# Fitting a Minibinder to a RidA Family Protein

How can a small protein grip a surface where charged side chains, nonpolar groups and exposed backbone lie side by side? Covering the nonpolar groups is favorable, but polar groups stripped of water need new partners. A 76-residue minibinder faces this problem on its target, a RidA family protein from Pseudomonadota.

Target sequence: MSTRRSFHLRPEAEKAFGYAQAVRQGDQLHIAGSLSVDEAFQPLYPGQMAAQLREVYATLGRTLEAFDAGFANVVSERIYVTDMDAFLAANSVRLEIYPASGLPATTAVEVRRLAFVECMVEVELVALL

Starting binder: MRLGRVSKAYRDPQNPDLLVVPIFERVDENGEVVLPKGYYQLVRVPFDPEKVGKRLRVTYVSASGRRYRAEVEVEQ

Co-folded model of the target and the binder:
Amino acid sequence: MSTRRSFHLRPEAEKAFGYAQAVRQGDQLHIAGSLSVDEAFQPLYPGQMAAQLREVYATLGRTLEAFDAGFANVVSERIYVTDMDAFLAANSVRLEIYPASGLPATTAVEVRRLAFVECMVEVELVALL
Amino acid sequence: MRLGRVSKAYRDPQNPDLLVVPIFERVDENGEVVLPKGYYQLVRVPFDPEKVGKRLRVTYVSASGRRYRAEVEVEQ
Repeated sequence: MSTRRSFHLRPEAEKAFGYAQAVRQGDQLHIAGSLSVDEAFQPLYPGQMAAQLREVYATLGRTLEAFDAGFANVVSERIYVTDMDAFLAANSVRLEIYPASGLPATTAVEVRRLAFVECMVEVELVALL
Repeated sequence: MRLGRVSKAYRDPQNPDLLVVPIFERVDENGEVVLPKGYYQLVRVPFDPEKVGKRLRVTYVSASGRRYRAEVEVEQ
């Protein structure tokens, strides 16, 4: 029988806002949208899309590793940006992380704002374990 | 011997005394690349201006005891 396991990267902030960084149910790992923030949940690198992408993917990487997984396990990716041109100009950051043979099903959309006005990108994932 | 990938490190935009090193590969205790699951980590080390244009070896051991090592080109 499969069990549900939650993972909290920043337990106090996540519990205060009512979410978990990731939830595993069976073989599926659902990873909450991650933003460019420090360990104290404060925005990093305002205005700098490439730096924000690297921090977001580092957070996602730590989350995946907590389940003995990596980006090769990712099957679905949702990307929310406040500046699509800046995102497309910085997409090489993602290409370095995903090998060509392991690309996820990805959607990217532009949104008016994210939870912090300083944050330009948020990424959520689904991985199969 | 050469690691599977040379990482291009950059100065931290918010703390220029630090060098940010992207790490894409895990190694075992013998220095051999473990088959990757698509690892990605950022490690911050002191920036050394004498190393600009040179290669560094960075070692990082995670809280779970996993070992990462990168050969790094240091950019301006």

Nothing here is measured; all structures and binding effects are computed predictions. Each variant mutates the current lead, initially the starting binder. Residues belong to the binder unless identified as the target's.

## Variant 1

Q: How are Leu35Ser and Gly38Asn expected to affect binding?

A: Binding is likely improved, and this variant becomes the current lead. In its loop, Asn38 keeps glycine's backbone hydrogen bond to target Phe71, adds one to the backbone of target Ile97, and rests against target Phe71, Ala72 and Pro99. Tyr39 gains a hydrogen bond to target Glu65. Position 35 has no lasting contact either way, so the new amide is the likelier cause, though it is not tested alone.

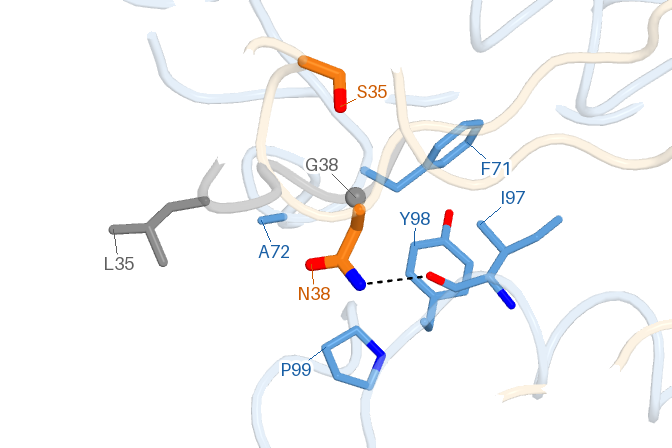
Gly38Asn and Leu35Ser, with old side chains gray, new ones orange, and target residues including Phe71, Ile97 and Pro99 blue. Each close-up shows one of several predicted models, with close polar atoms joined by dashes; some don't hold up in repeat predictions, and the text doesn't count them.

## Variant 2

Q: Do Tyr39Ile, Tyr40Trp and Leu42Met compromise recognition of the target?

A: Yes, predicted recognition suffers severely, and no reliable binding arrangement emerges. In the current lead, Tyr39 hydrogen-bonds to target Glu65, Tyr40 nestles among target Tyr57, Ala58, Phe71 and Ile97, and Leu42 lies against a target helix. Larger or differently shaped side chains may spoil this fit.

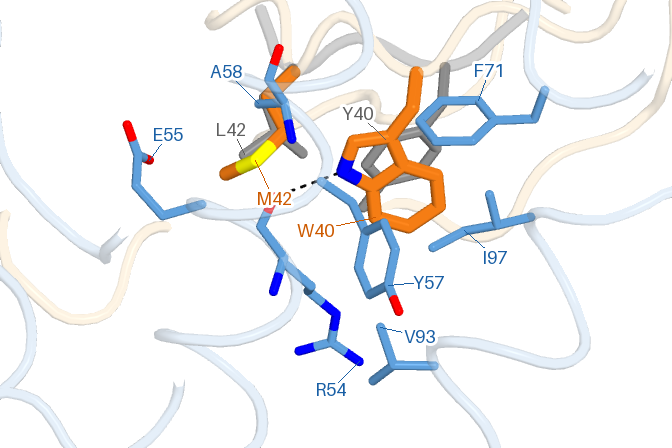
Tyr40Trp and Leu42Met with target Arg54, Tyr57, Ala58, Phe71 and Ile97.

## Variant 3

Q: Does a binder carrying Arg5Leu, Gln14Phe and Arg44Trp at least match the current lead?

A: No, it is predicted to fall far short and cannot be placed with confidence. Beforehand, Arg5 touches target Glu96, Gln14 and Arg44 hydrogen-bond to target Tyr45, and Arg44 forms a salt bridge with target Glu55. Hydrophobic replacements probably forfeit these polar links.

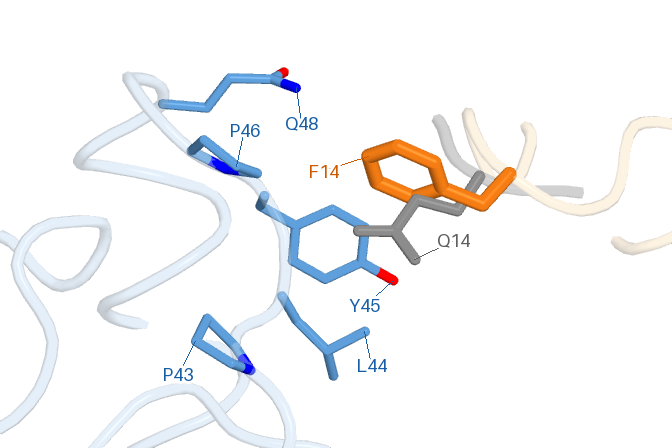
Gln14Phe, laid onto the earlier design's pose, with target Leu44, Tyr45 and Pro46.

## Variant 4

Q: What binding outcome is expected from Phe24Thr and Leu42Phe?

A: Binding is likely much impaired, with no dependable model of the complex. Threonine offers less surface than the Phe24 ring that meets target Glu96, while phenylalanine may crowd Leu42's place beside target Arg54, Glu55 and Ala58.

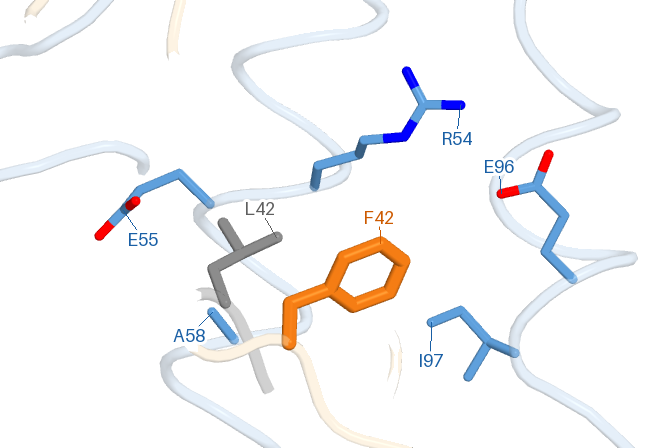
Leu42Phe with target Arg54, Glu55 and Ala58.

## Variant 5

Q: Is recognition compromised by Tyr10Asp, Gln14Asn and Tyr40Asp?

A: Yes, heavily in the prediction, which leaves the binder's position uncertain. The Tyr10 ring against target Arg54 is removed, and the amide reaching the backbone of target Tyr45 sits on a shorter side chain. Asp40 would bring charge into a largely nonpolar patch, probably at considerable cost.

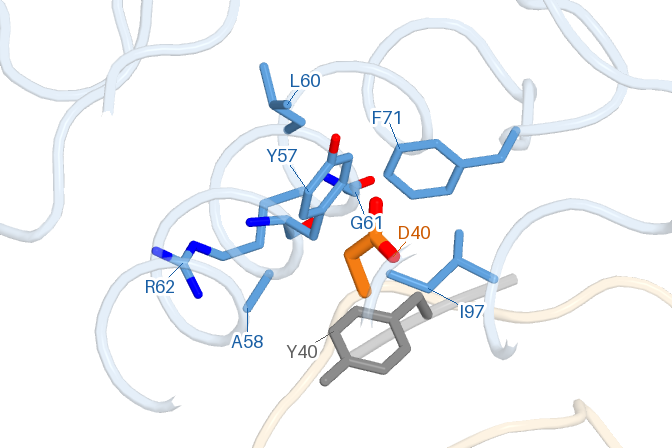
Tyr40Asp, laid onto the earlier design's pose, with target Tyr57, Ala58, Phe71 and Ile97.

## Variant 6

Q: With the current lead as the bar, do Phe24Asn, Tyr39Asn and Arg66Ser clear it?

A: No, modelled binding falls far below it. Asn24 gains a hydrogen bond to the backbone of target Glu96, but target Glu65 loses its hydrogen bond from Tyr39 and its salt bridge from Arg66. Asn38 also sits less snugly. These losses seem to outweigh the gain.

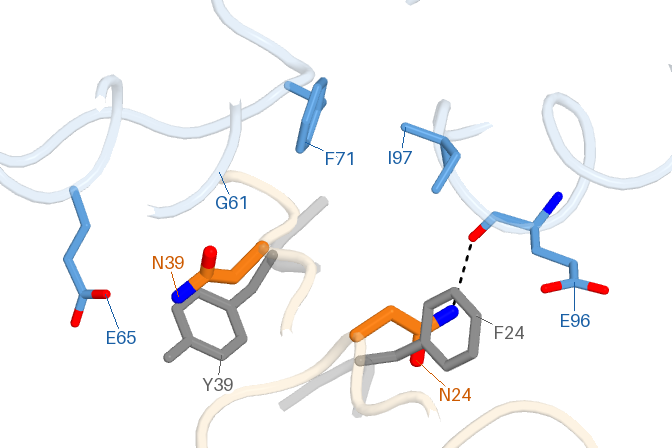
Tyr39Asn and Phe24Asn with target Glu65, Phe71 and Glu96.

## Variant 7

Q: How should binding respond to Arg26Glu, Asn38Gln and Tyr40Trp?

A: It is likely far weaker, and no trustworthy complex emerges. Glu26 reverses a charge that pairs with target Glu65, and Gln38 lengthens the side chain bonded to target Ile97. Tyr40Trp features in another large loss, suggesting, without proving, that tryptophan is too bulky here.

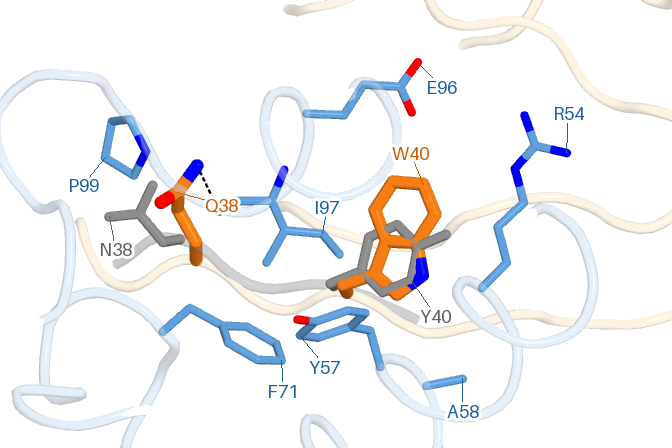
Tyr40Trp and Asn38Gln with target Tyr57, Phe71, Ile97 and Pro99.

## Variant 8

Q: Do Pro13Lys, Phe24Leu and Arg66Ile harm recognition?

A: Yes, predicted recognition drops sharply. Lys13 keeps proline's contact with target Gln48 but not target Tyr45, and Gln14 loses its hydrogen bond, perhaps because proline braces this loop. Leu24 only grazes target Glu96. Target Glu65 loses its salt bridges as Ile66 replaces arginine and Arg26 turns to target Asp68, although Tyr68 supplies a new hydrogen bond.

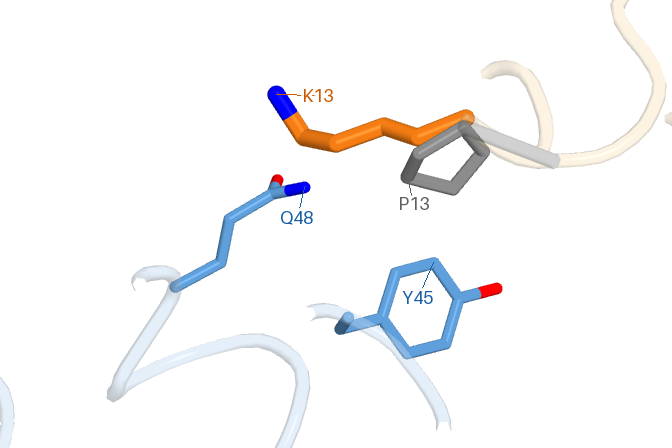
Pro13Lys with target Tyr45 and Gln48.

## Variant 9

Q: Is a binder with Glu32Arg, Gln41Phe and Ser64Arg at least as good as the current lead?

A: Yes, it is predicted to surpass it and is carried forward. Where Gln41 merely brushes a target helix, Phe41 lies against target Arg62 and Glu65. Unlike serine, Arg64 reaches the target, hydrogen-bonding to its backbone at Glu65 and Ala66. Position 32 stays out of contact.

Nearby, Ser62 bonds to target Glu65 as Arg26 and Tyr39 release it, and Lys37 and Arg66 engage target Asp68. Broader coverage and positive charge plausibly suit this acidic patch, but the credit cannot be divided.

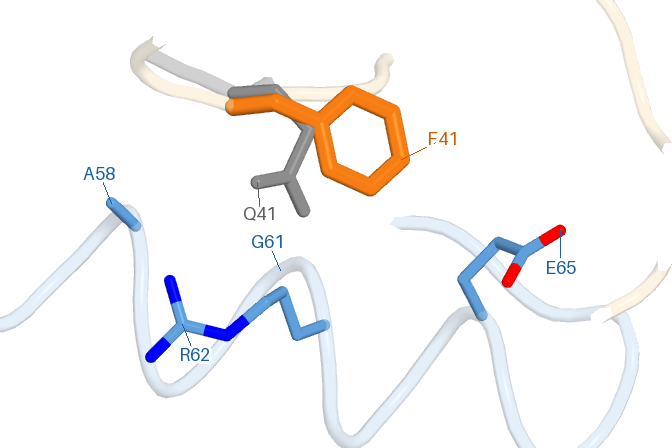
Gln41Phe with target Ala58, Gly61, Arg62 and Glu65.

## Variant 10

Q: What is the expected effect of Phe24Leu, Asn38Ile and Arg64Lys?

A: Binding is likely impaired. Ile38 retains the backbone bond to target Phe71, but its side chain cannot hydrogen-bond to target Ile97. Lys64 pairs with target Asp68 yet lacks arginine's bonds to the target backbone, and Leu24 hardly reaches target Glu96.

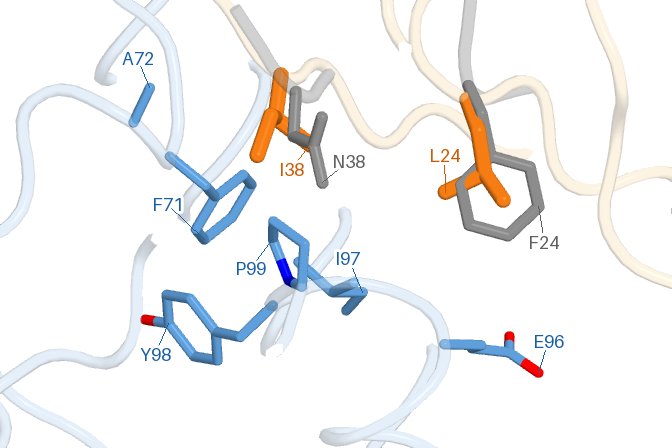
Asn38Ile and Phe24Leu with target Phe71, Glu96, Ile97 and Pro99.

## Variant 11

Q: Do Arg26Thr, Asn38Ile and Arg64Lys compromise recognition?

A: Yes, computed recognition weakens. Arg26 has only a glancing contact with target Asp68 to lose. The same hydrogen bonds vanish at positions 38 and 64, now with Phe24 intact, which suggests that Asn38, Arg64 or both matter.

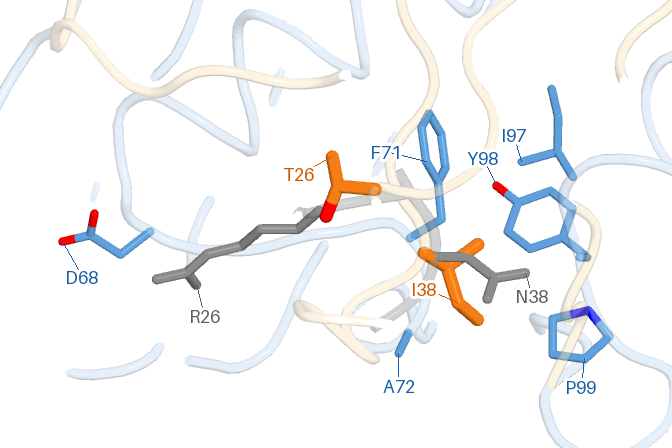
Asn38Ile and Arg26Thr with target Asp68, Phe71 and Ile97.

## Variant 12

Q: Does the combination of Met1Gln, Pro36Asp and Val72Ala measure up to the current lead?

A: Yes, its predicted binding is better, and it becomes the current lead. None of these positions holds a lasting target contact before or after, and Arg64 loses its hydrogen bond to target Ala66. The contacts do not explain the gain.

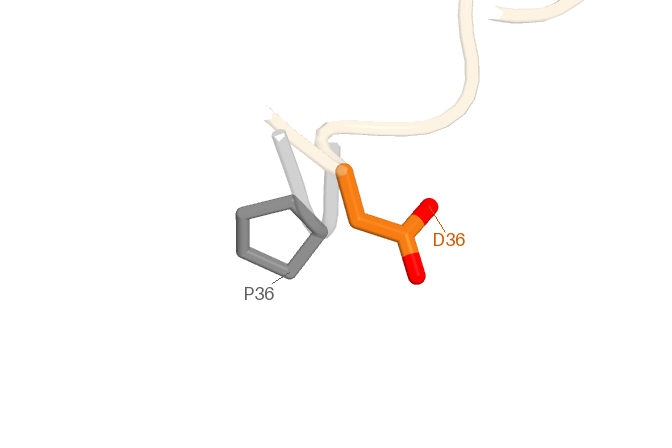
Pro36Asp, with no target residue close enough to be drawn.

## Variant 13

Q: How is binding expected to compare after Tyr39Trp and Tyr60Leu?

A: It is likely comparable, so the current lead stays. Trp39 extends tyrosine's contact with target Gly70 to target Ala69, while Leu60 gives up a faint touch on target Arg62. Asn38 and Arg64 lose hydrogen bonds to the target backbone, possibly offset by gains such as a salt bridge from Arg26 to target Asp68.

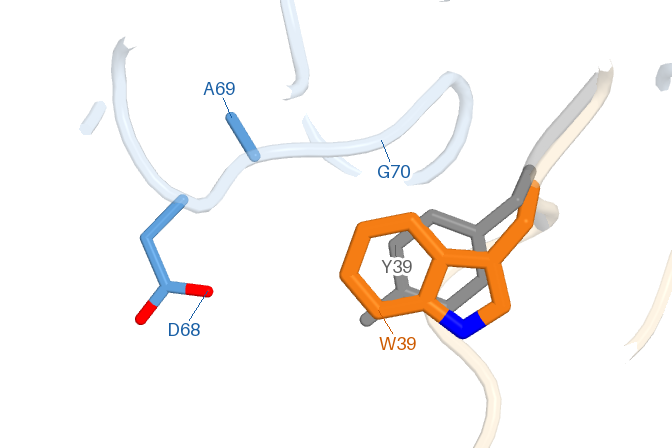
Tyr39Trp with target Asp68, Ala69 and Gly70.

## Variant 14

Q: Does recognition suffer with Phe24His, Lys37Trp and Arg44Leu?

A: Yes, the predicted loss is large, with no convincing placement of the binder. Leucine cannot reproduce Arg44's bonds to target Tyr45 and Glu55. Trp37 may disturb the backbone pairing with target Phe71 and Ala72, and His24 alters the ring facing target Glu96.

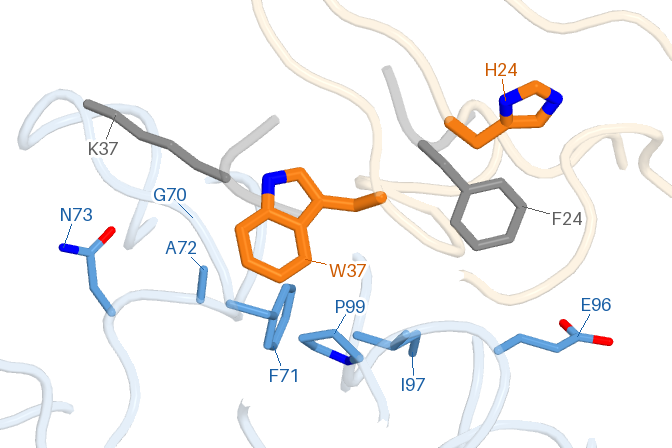
Lys37Trp and Phe24His, laid onto the earlier design's pose, with target Phe71, Ala72 and Glu96.

## Variant 15

Q: Can a binder with Pro13Lys, Phe24Trp and Arg66Ser equal the current lead?

A: No, it is predicted to miss by a wide margin. The binder shifts, and the mutated positions all disengage: 13 from target Tyr45 and Gln48, 24 from target Glu96, and 66 from target Asp68. Which mutation drives the shift is unclear.

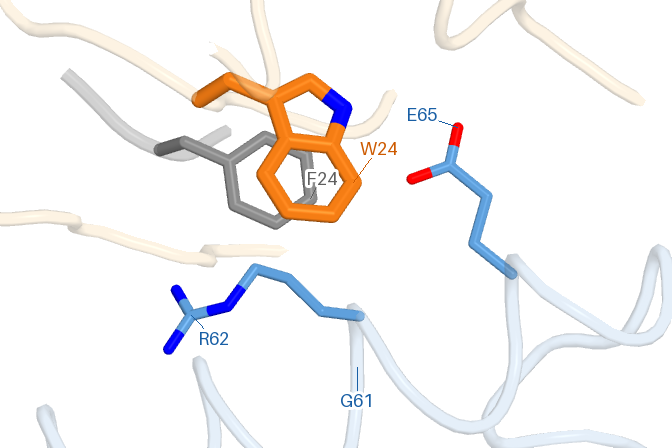
Phe24Trp, with the old binder laid onto the new pose, and target Gly61, Arg62 and Glu65.

## Variant 16

Q: What should Gln14Ser and Phe41Gln do to binding?

A: Binding is likely greatly impaired, and the complex cannot be modelled reliably. Serine may be too short to keep Gln14's bond to the backbone of target Tyr45, while restoring Gln41 removes the ring covering target Arg62 and Glu65.

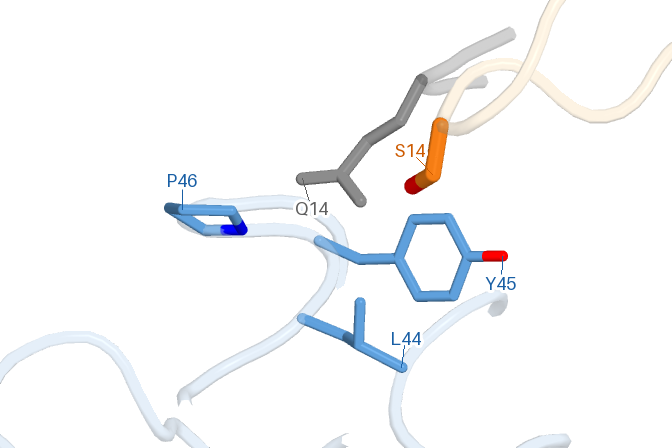
Gln14Ser, laid onto the earlier design's pose, with target Leu44, Tyr45 and Pro46.

## What the target asks of a binder

The best design is variant 12, which carries Met1Gln, Glu32Arg, Leu35Ser, Pro36Asp, Gly38Asn, Gln41Phe, Ser64Arg and Val72Ala. It is predicted to bind far better than the starting binder, through a confidently modelled interface.

Final binder: QRLGRVSKAYRDPQNPDLLVVPIFERVDENGRVVSDKNYYFLVRVPFDPEKVGKRLRVTYVSARGRRYRAEAEVEQ

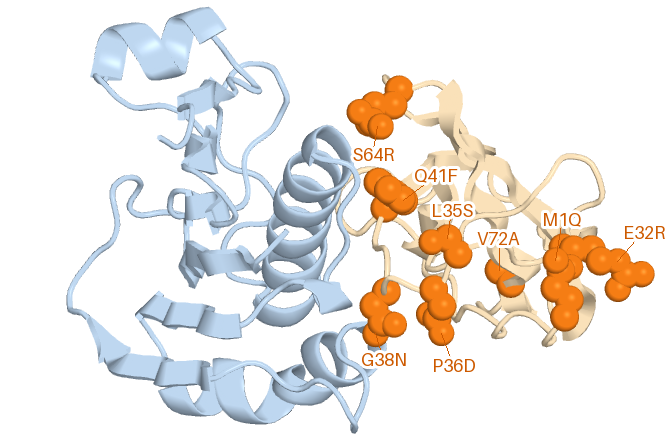
The final complex, with the target pale blue, the binder pale orange and side chains that differ from the start as orange spheres.

Because mutations come in groups, preferences at single positions are inferences. At the center, the predictions favor fitted aromatic and nonpolar side chains: Tyr40, Phe41 and Leu42 against the target's helical surface, and Phe24 beside target Glu96. Next to these, Lys37 and Asn38 pair backbone to backbone with the target, and asparagine's short amide reaches target Ile97.

On one flank, the predictions favor Pro13, Gln14 and Arg44 around target Tyr45, with the arginine also pairing with target Glu55. On the other, they favor positive charges at Arg64 and Arg66 and hydroxyls at Ser62 and Tyr68, facing the patch formed by target Glu65 and Asp68.

Position 39 appears to tolerate a larger ring. The predictions argue against combinations that resize residues 24, 40 or 42, put charge at 40, or remove the polar partners of target Tyr45 and the acidic patch.